# Shaping a minibinder against a bacterial Single Cache domain

The target, a bacterial Single Cache domain-containing protein: MKGIGWLVGLAVLAVGLPLRAQQPGSDILPGEAIGAARIGMAMDEVVRVAQGFGQTRDQAREAGREVCNVDDGVGICAYDYYFYEDKREATQTPGLVLAVVTDDPRFKLRGGVGVGSTLVEFLRAYDTNPEWLGGGYLEWTSKGLLVGLRRGARGAEVAVVGVFKPRPSAVRAEAGTGRGAGAYP

The starting minibinder: MSEEEEERLRELRIELEEAFQKAIKKATSPEEKYEIERLFALAQKEFEKKKEDSIKELIEILKELAE

Modelled complex:
Amino acid sequence: MKGIGWLVGLAVLAVGLPLRAQQPGSDILPGEAIGAARIGMAMDEVVRVAQGFGQTRDQAREAGREVCNVDDGVGICAYDYYFYEDKREATQTPGLVLAVVTDDPRFKLRGGVGVGSTLVEFLRAYDTNPEWLGGGYLEWTSKGLLVGLRRGARGAEVAVVGVFKPRPSAVRAEAGTGRGAGAYP
Amino acid sequence: MSEEEEERLRELRIELEEAFQKAIKKATSPEEKYEIERLFALAQKEFEKKKEDSIKELIEILKELAE
């Protein structure tokens, strides 16, 4: 890296300026990122990136580490854990981002939907069908996309959007498999 | 499943179909109808899993669209 740093540094510097301006209207990438917070990024790096604006909160939760940045009452949080498909036990990647969640309407998916969209507007822009998790949450499991709903003035509205590391839908347990409880229930 | 669970699910299916038909009748464009049909399909998937709370949530969403 240092051996080619001058030429790479010039290219990186030019790219770096657009990076500081990279809050475009399509900043939610399912399975990958919200804004500057990326799946697989070090949680310590999330803290450093967040220091550029807002107020940063770095906390231990029961299931793992949470790093949030809050600005004007809305935020983005990165987690090194995630509760896949209603499981009570979290999947953990200690020190590495596994999920990112936001309630900030400034972050959008392709098609311009996000927090503040109605459910109907969101479904129109994102045409694969989700799993319904309950409690107003729906998940495109294979895409690594999570949506939480609230009741709003226009009916069901998106209150939060999350991204997480996807896993194959084939590992989803079929109803009634009962293997772990092999004795009759 | 118990007879009580079967009865609750049957009642929810009737309620779902009523909410769906009202929402479809109120919809004014093919695009709206398509999205209402997607919500109905999501609810039918929850019936396959017998997830009563999820079914109830989807019914309430359809009722709100039907006003």
């Amino acid at each position: 890296m240092k051996g080619i740093g001058w030429l790479v540094g010039l290219a990186v510097l030019a790219v770096g300026l657009p990076l500081r301006a990279q809050q475009p209207g399509s900043d939610i990438l399912p399975g990958e990122a919200i804004g500057a917070a990326r799946i697989g990024m070090a949680m310590d790096e999330v803290v450093r990136v967040a220091q550029g604006f807002g107020q940063t909160r770095d906390q231990a939760r029961e299931a793992g580490r949470e790093v949030c940045n809050v600005d004007d009452g809305v935020g983005i949080c990165a987690y090194d854990y995630y509760f896949y498909e209603d499981k009570r036990e979290a999947t953990q990647t200690p020190g590495l981002v596994l999920a990112v969640v936001t309630d900030d309407p400034r972050f959008k998916l392709r098609g311009g939907v996000g927090v503040g969209s109605t459910l109907v507007e969101f479904l129109r822009a994102y045409d694969t069908n989700p799993e319904w998790l309950g409690g107003g949450y729906l998940e495109w499991t294979s895409k690594g996309l999570l949506v939480g709903l609230r009741r709003g003035a226009r009916g069901a509205e998106v209150a939060v959007v999350g991204v997480f590391k996807p896993r194959p839908s084939a590992v989803r347990a079929e109803a009634g498999t009962g293997r772990g409880a092999g004795a009759y229930p | 499943m118990s007879e009580e669970e079967e009865e609750r699910l049957r009642e929810l299916r009737i309620e779902l179909e009523e909410a769906f038909q009202k929402a479809i009748k109120k919809a004014t464009s093919p695009e709206e109808k398509y999205e209402i049909e997607r919500l109905f399909a999501l609810a039918q998937k929850e019936f396959e899993k017998k997830k009563e709370d999820s079914i109830k949530e989807l019914i309430e969403i359809l009722k709100e669209l039907a006003e």

The target site combines a helix (Leu119, Val120, Leu123, Arg124), strands (Glu131 to Gly134, Leu138, Arg151, Ala156) and loops (Thr128 to Pro130, Gly135, Gly136). The binder has 67 residues, so every higher number belongs to the target.

All structures and binding outcomes here are computed rather than measured. Each step mutates the working design, meaning the best so far. At first, that is the starting sequence, which has no reliably predicted position on the target.

## 1. Position 49

Does p.Lys49Leu outperform the starting design? No, predicted binding is on par. The mutation trades a positive charge on binder helix 2 for a hydrophobic side chain, but neither version docks convincingly, so there are no contacts to compare. Lys49 stays.

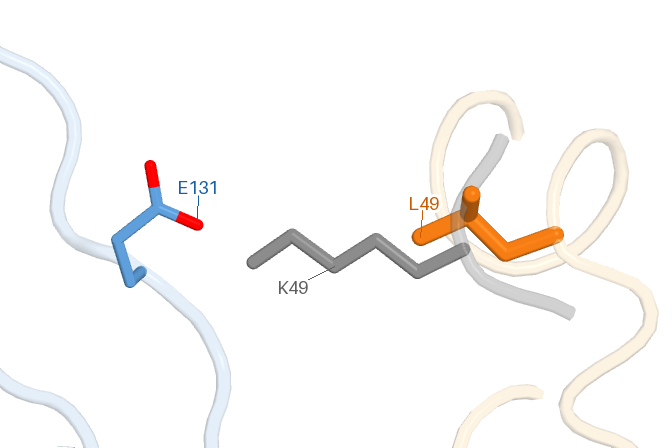
The p.Lys49Leu site, with the old side chain in gray, the new one in orange and target Glu131 in blue. Only one of the repeated predictions is pictured each time, with dashes for its possible hydrogen bonds; some don't hold up in repeat predictions, and the text doesn't count them.

## 2. Positions 49 and 57

Do p.Lys49Gln and p.Glu57Asn loosen the binder's hold? Yes, the predicted hold is weaker. Both replace a charge with a neutral amide, but without a dependable pose before or after, the cause is unclear. Neither is kept.

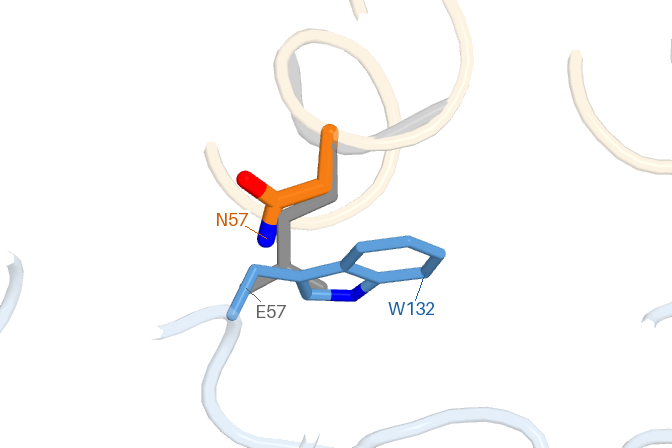
The p.Glu57Asn site and target Trp132, with the old binder laid onto the new pose.

## 3. Position 54

What does p.Ser54Asn do to binding? It greatly improves the prediction and enters the working design. The binder now has a credible pose, with Asn54 on helix 3 resting against target Trp132 and hydrogen bonding to its backbone. The longer amide may help settle this early design against the strand, though other residues might serve too.

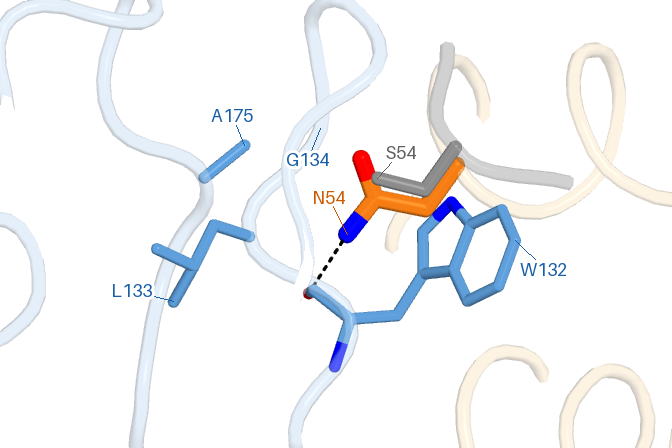
The p.Ser54Asn mutation with target Trp132, Leu133 and Gly134.

## 4. Position 64

Does p.Glu64Asp help or harm? It helps predicted binding and is kept. Both acids form a salt bridge with target Arg151, so the contacts alone don't explain the gain. Aspartate is one carbon shorter and may give up less flexibility to make the same pairing.

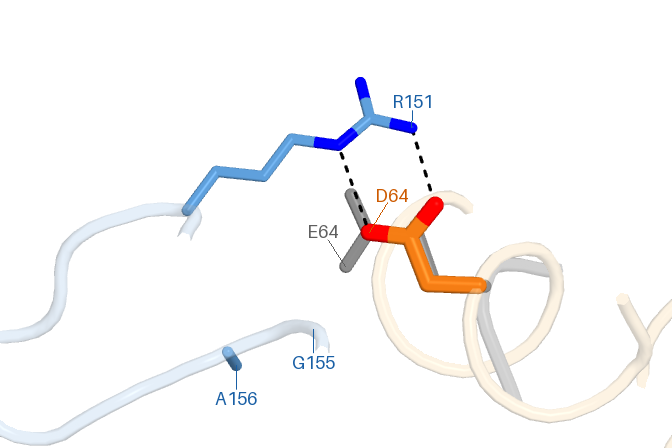
The p.Glu64Asp mutation with target Arg151, Gly155 and Ala156.

## 5. Position 31

Is p.Glu31Asp an advance on the working design? No, the two are predicted to bind about equally. Glu31 has no consistent target contact, and the shorter Asp31 only grazes Arg124, apparently too little to matter. Glu31 stays.

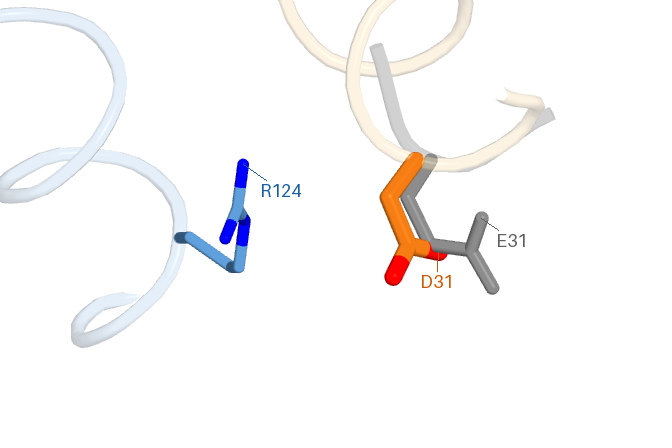
The p.Glu31Asp mutation with target Arg124.

## 6. Positions 39 and 42

Do p.Leu39Tyr and p.Leu42Phe weaken the grip? No, the modelled grip becomes firmer, and both carry forward.

Leu39 lies against target Leu123, whereas Tyr39 reaches Leu119 and Trp132 and hydrogen bonds to Arg151. Phe42 retains leucine's contacts with Pro130 and Trp132 but exchanges Asn129 for Leu138. The larger rings plausibly fill this hydrophobic surface better.

The pose also shifts. Binder Tyr34 meets Val120, while Glu35 leaves the target helix for a salt bridge with Arg151 and a hydrogen bond to the Ala156 backbone. Neither mutation can claim the gain alone.

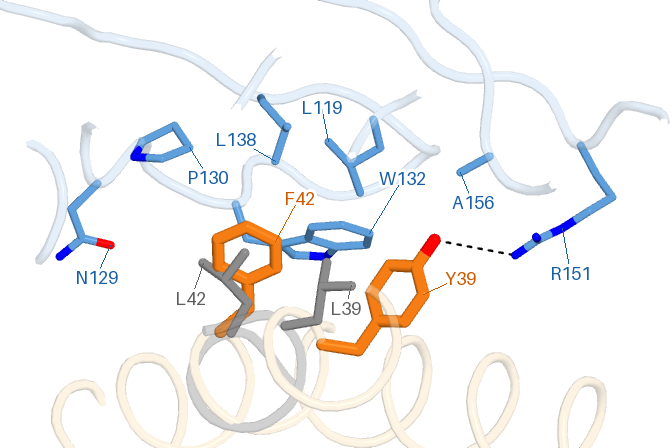
The p.Leu39Tyr and p.Leu42Phe mutations with target Leu119, Pro130, Trp132, Leu138 and Arg151.

## 7. Positions 46, 49, 54 and 65

How do p.Glu46Asn, p.Lys49Gly, p.Asn54Ser and p.Leu65Ser affect binding? They impair it severely in the prediction and are dropped.

No reliable pose remains. Removing Glu46 should ease repulsion from target Glu131, but the set also gives up the Lys49 salt bridge to that residue, Asn54's packing against Trp132 and Leu65's faint contact with Arg151. Restoring Ser54 is a suspect, given step 3, and glycine may destabilize helix 2.

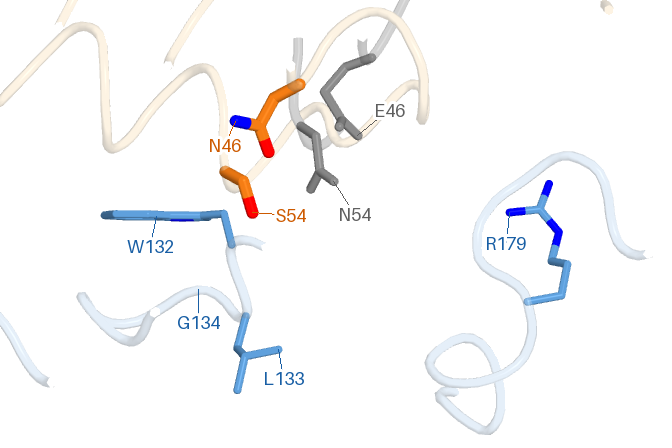
The p.Asn54Ser and p.Glu46Asn mutations with target Trp132, Leu133 and Gly134.

## 8. Positions 31 and 65

Are p.Glu31Leu and p.Leu65Ile helpful or harmful? They harm predicted binding badly and are discarded. Before and after, position 31 merely brushes target Val120 and Arg124, and position 65 brushes Arg151. These contacts do not explain so large a loss.

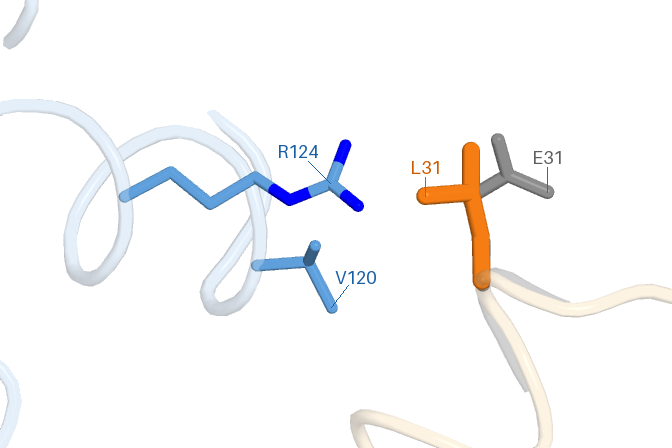
The p.Glu31Leu mutation with target Val120 and Arg124.

## 9. Positions 34 and 45

Does a variant with p.Tyr34His and p.Lys45Leu beat the working design? No, it is predicted to underperform and is set aside.

His34 preserves the contact with target Val120 and adds a hydrogen bond to Arg124, while binder Glu35 gains packing against Ala156. However, Leu45 simply leans on Asn129, whereas Lys45 hydrogen bonds to the Pro130 backbone and forms a salt bridge with Glu131. Those polar losses may outweigh the gains.

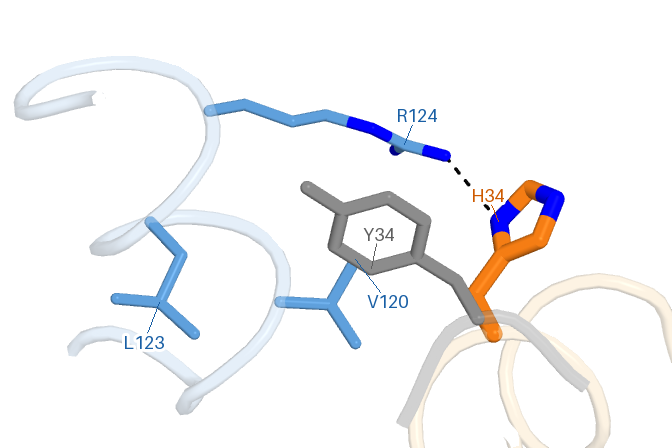
The p.Tyr34His mutation with target Val120, Leu123 and Arg124.

## 10. Positions 31, 32, 34 and 46

Do p.Glu31Asp, p.Glu32Thr, p.Tyr34Phe and p.Glu46Asn reduce the hold? No, the predicted hold tightens, and all four join the working design.

Without tyrosine's hydroxyl, Phe34 extends its contacts from Val120 to Leu123, Arg124 and Thr128. Asp31 now sits against Val120 and forms a salt bridge with Arg124. Asn46 replaces an acid close to the like-charged Glu131 and hydrogen bonds to the Trp132 backbone. Position 32 makes no lasting contact either way.

Elsewhere, binder Glu35 trades Arg151 and Ala156 for Val120, Lys49 settles against Glu131, and Lys45 loses its bond to Pro130. Better packing and less repulsion probably contribute. Since p.Glu31Asp alone makes little difference in step 5, its new contacts seem to depend on its surroundings.

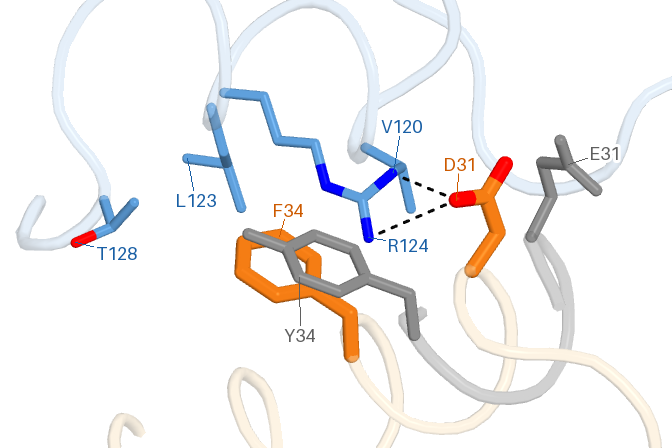
The p.Tyr34Phe and p.Glu31Asp mutations with target Val120, Leu123, Arg124 and Thr128.

## 11. Positions 34, 39, 49 and 57

What follows from p.Phe34Trp, p.Tyr39Leu, p.Lys49Asp and p.Glu57Asp? Predicted binding falls sharply, and none is kept.

With no trustworthy pose, only the old contacts offer clues. Tryptophan may crowd Phe34's place on the target helix, and leucine removes the ring touching Leu119 and Trp132. Asp49 turns Glu131's salt-bridge partner into a like charge, while Asp57 may be too short to reproduce Glu57's hydrogen bonds to Trp132 and Gly135.

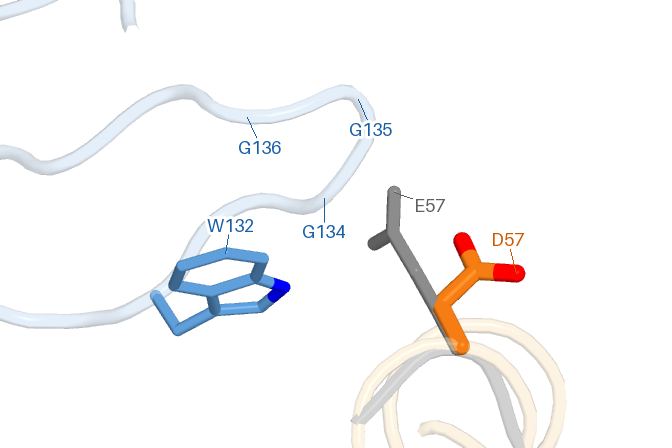
The p.Glu57Asp site and target Trp132 and Gly134 to Gly136, with the variant laid onto the earlier pose.

## 12. Positions 35 and 58

Do p.Glu35Asp and p.Leu58Arg help or hurt? They hurt modelled binding greatly, so the working design stands. There, Glu35 touches target Val120 and Leu58 touches Trp132, but the variant cannot be placed with confidence. Shortening the first side chain and charging the second may spoil both nonpolar contacts.

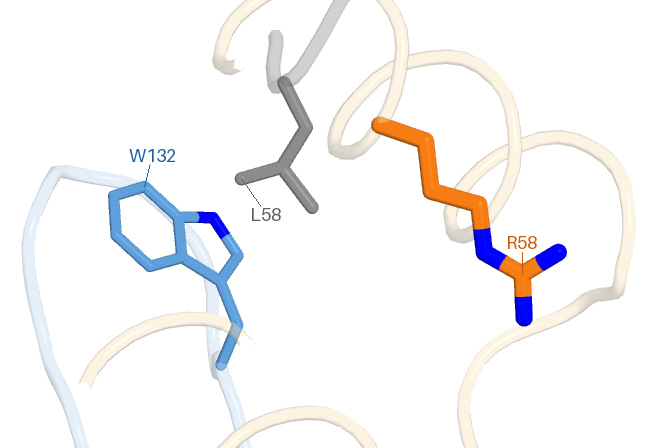
The p.Leu58Arg site and target Trp132, with the variant laid onto the earlier pose.

## 13. Position 46

Does p.Asn46Pro outperform the working design? No, its predicted binding is far worse, and Asn46 stays.

Asparagine's hydrogen bond to the Trp132 backbone gives way to a glancing touch. Proline cannot donate a hydrogen bond and tends to bend helices, which may explain why the effects spread along helix 2. The pose shifts, and binder Phe34, Arg38 and Lys49 lose their packing against Arg124, Thr128 and Glu131, respectively.

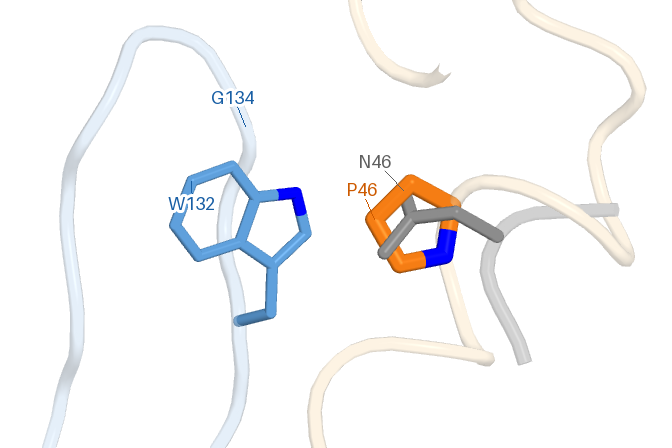
The p.Asn46Pro site and target Trp132 and Gly134, with the old binder laid onto the new pose.

## 14. Positions 30, 39, 54 and 57

Do p.Pro30Lys, p.Tyr39His, p.Asn54Ser and p.Glu57Lys loosen the grip? Yes, the predicted grip is much weaker, and the set is dropped.

The binder again lacks a convincing pose. Pro30 skims target Arg124, so lysine there could be repelled. His39 offers Leu119 and Trp132 a smaller ring, and the remaining mutations replace Asn54 and Glu57, which flank Trp132 and hydrogen bond to the Leu133 and Gly135 backbones. Any of these could contribute.

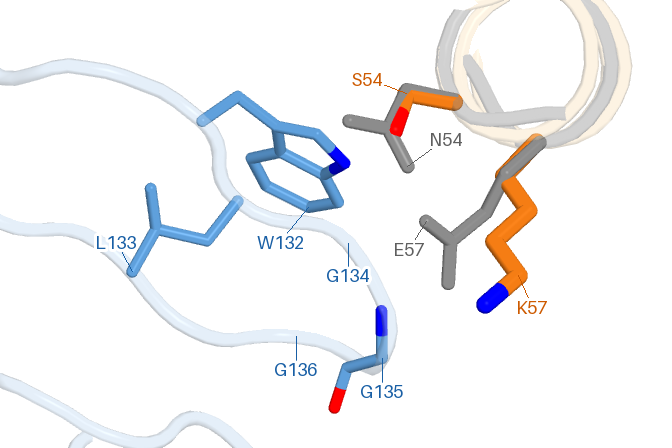
The p.Glu57Lys and p.Asn54Ser sites and target Trp132 to Gly136, with the variant laid onto the earlier pose.

## 15. Positions 34, 49, 57 and 64

What about p.Phe34Tyr, p.Lys49Arg, p.Glu57Asn and p.Asp64Glu? Together they impair predicted binding and are not adopted.

Tyr34 keeps Val120 and Leu123 but loses Arg124 and Thr128. Arg49 and Glu64 preserve their charges yet lose the salt bridges to Glu131 and Arg151. Asn57 retains the hydrogen bonds but no longer rests on Gly134. Binder Glu35 leaves Val120, and Arg38 loses its bond to Asn129. New salt bridges from Glu35 to Arg151 and Lys45 to Glu131 apparently fail to compensate.

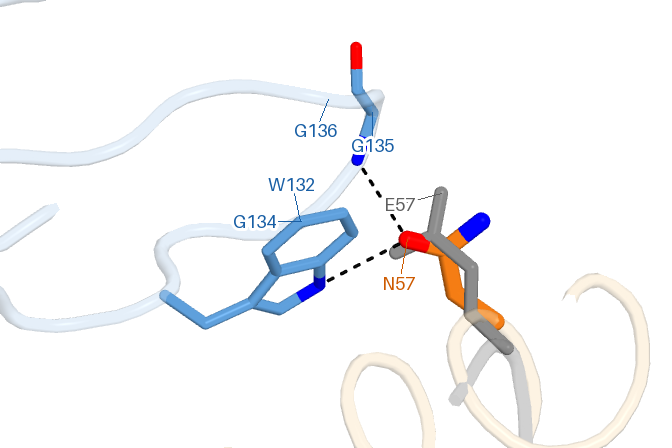
The p.Glu57Asn mutation with target Trp132 and Gly134 to Gly136.

## 16. Position 54

Does p.Asn54Gly help or harm? Neither, really: predicted binding is about the same, and Asn54 stays.

Glycine hardly reaches Trp132 and loses the hydrogen bond to Leu133. Binder Lys51 may compensate, gaining a salt bridge with Glu131 and a hydrogen bond to the Trp132 backbone. Asparagine thus looks dispensable here, and small size alone cannot explain the poor showing of the Ser54 designs.

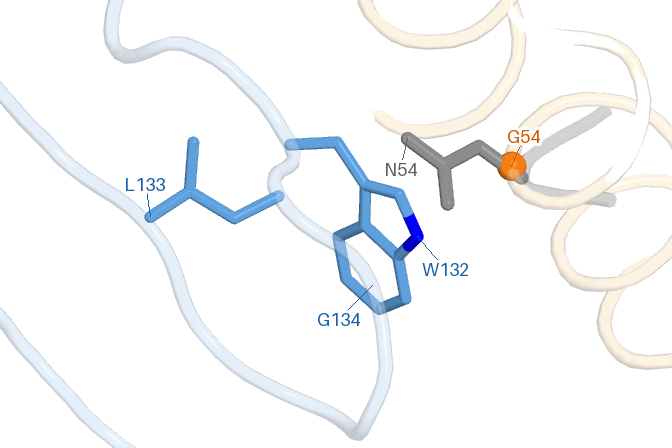
The p.Asn54Gly mutation with target Trp132, Leu133 and Gly134.

## 17. Position 49

Does p.Lys49Leu improve on the current working design? No, predicted performance is level, and Lys49 stays. Lysine lies against target Glu131 and forms a salt bridge, whereas leucine scarcely touches it. That bridge seems to add little, perhaps because pairing surface charges costs them favorable contacts with water.

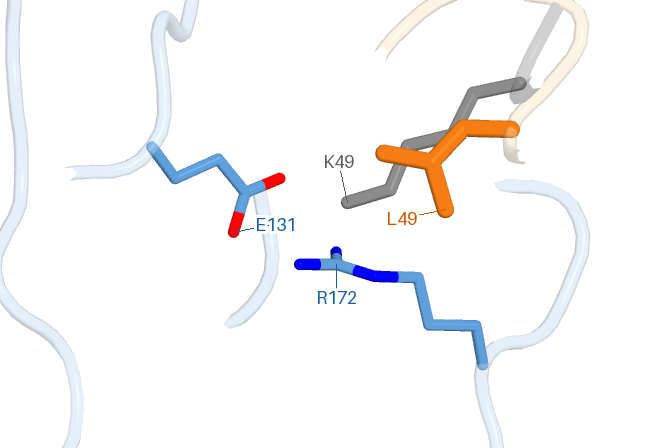
The p.Lys49Leu mutation with target Glu131 and Arg172.

## What this target wants from a binder

The best design, predicted to bind far better than the start, comes from step 10: MSEEEEERLRELRIELEEAFQKAIKKATSPDTKFEIERYFAFAQKNFEKKKEDNIKELIEILKDLAE

It carries p.Glu31Asp, p.Glu32Thr, p.Tyr34Phe, p.Leu39Tyr, p.Leu42Phe, p.Glu46Asn, p.Ser54Asn and p.Glu64Asp, and its interface is confidently modelled.

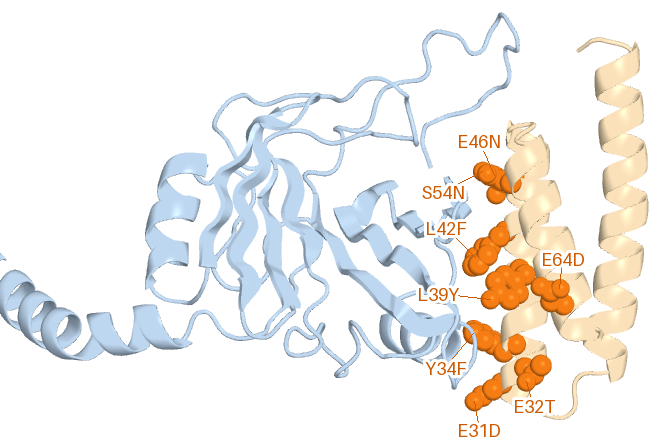
The final complex, with the target pale blue, the binder pale orange and side chains that differ from the start as orange spheres.

The predictions favor surrounding target Trp132 with aromatic Tyr39 and Phe42 and aliphatic Leu58 and Ile61, while Phe34 covers the target helix around Val120 and Leu123. Around that core, they favor polar side chains that hydrogen bond to the target backbone: Arg38 to Thr128, Asn46 to Trp132, Asn54 to Leu133 and Glu57 to Gly135. At the edges, the short acids Asp31 and Asp64 pair with Arg124 and Arg151. Position 49 tolerates leucine, and position 54 tolerates glycine.

The clearest things to avoid, by these predictions, are proline at 46 and serine at 54. Positive charges at 57 or 58, an acid at 49 and smaller side chains at 39 also look risky, although that evidence comes only from combined mutations.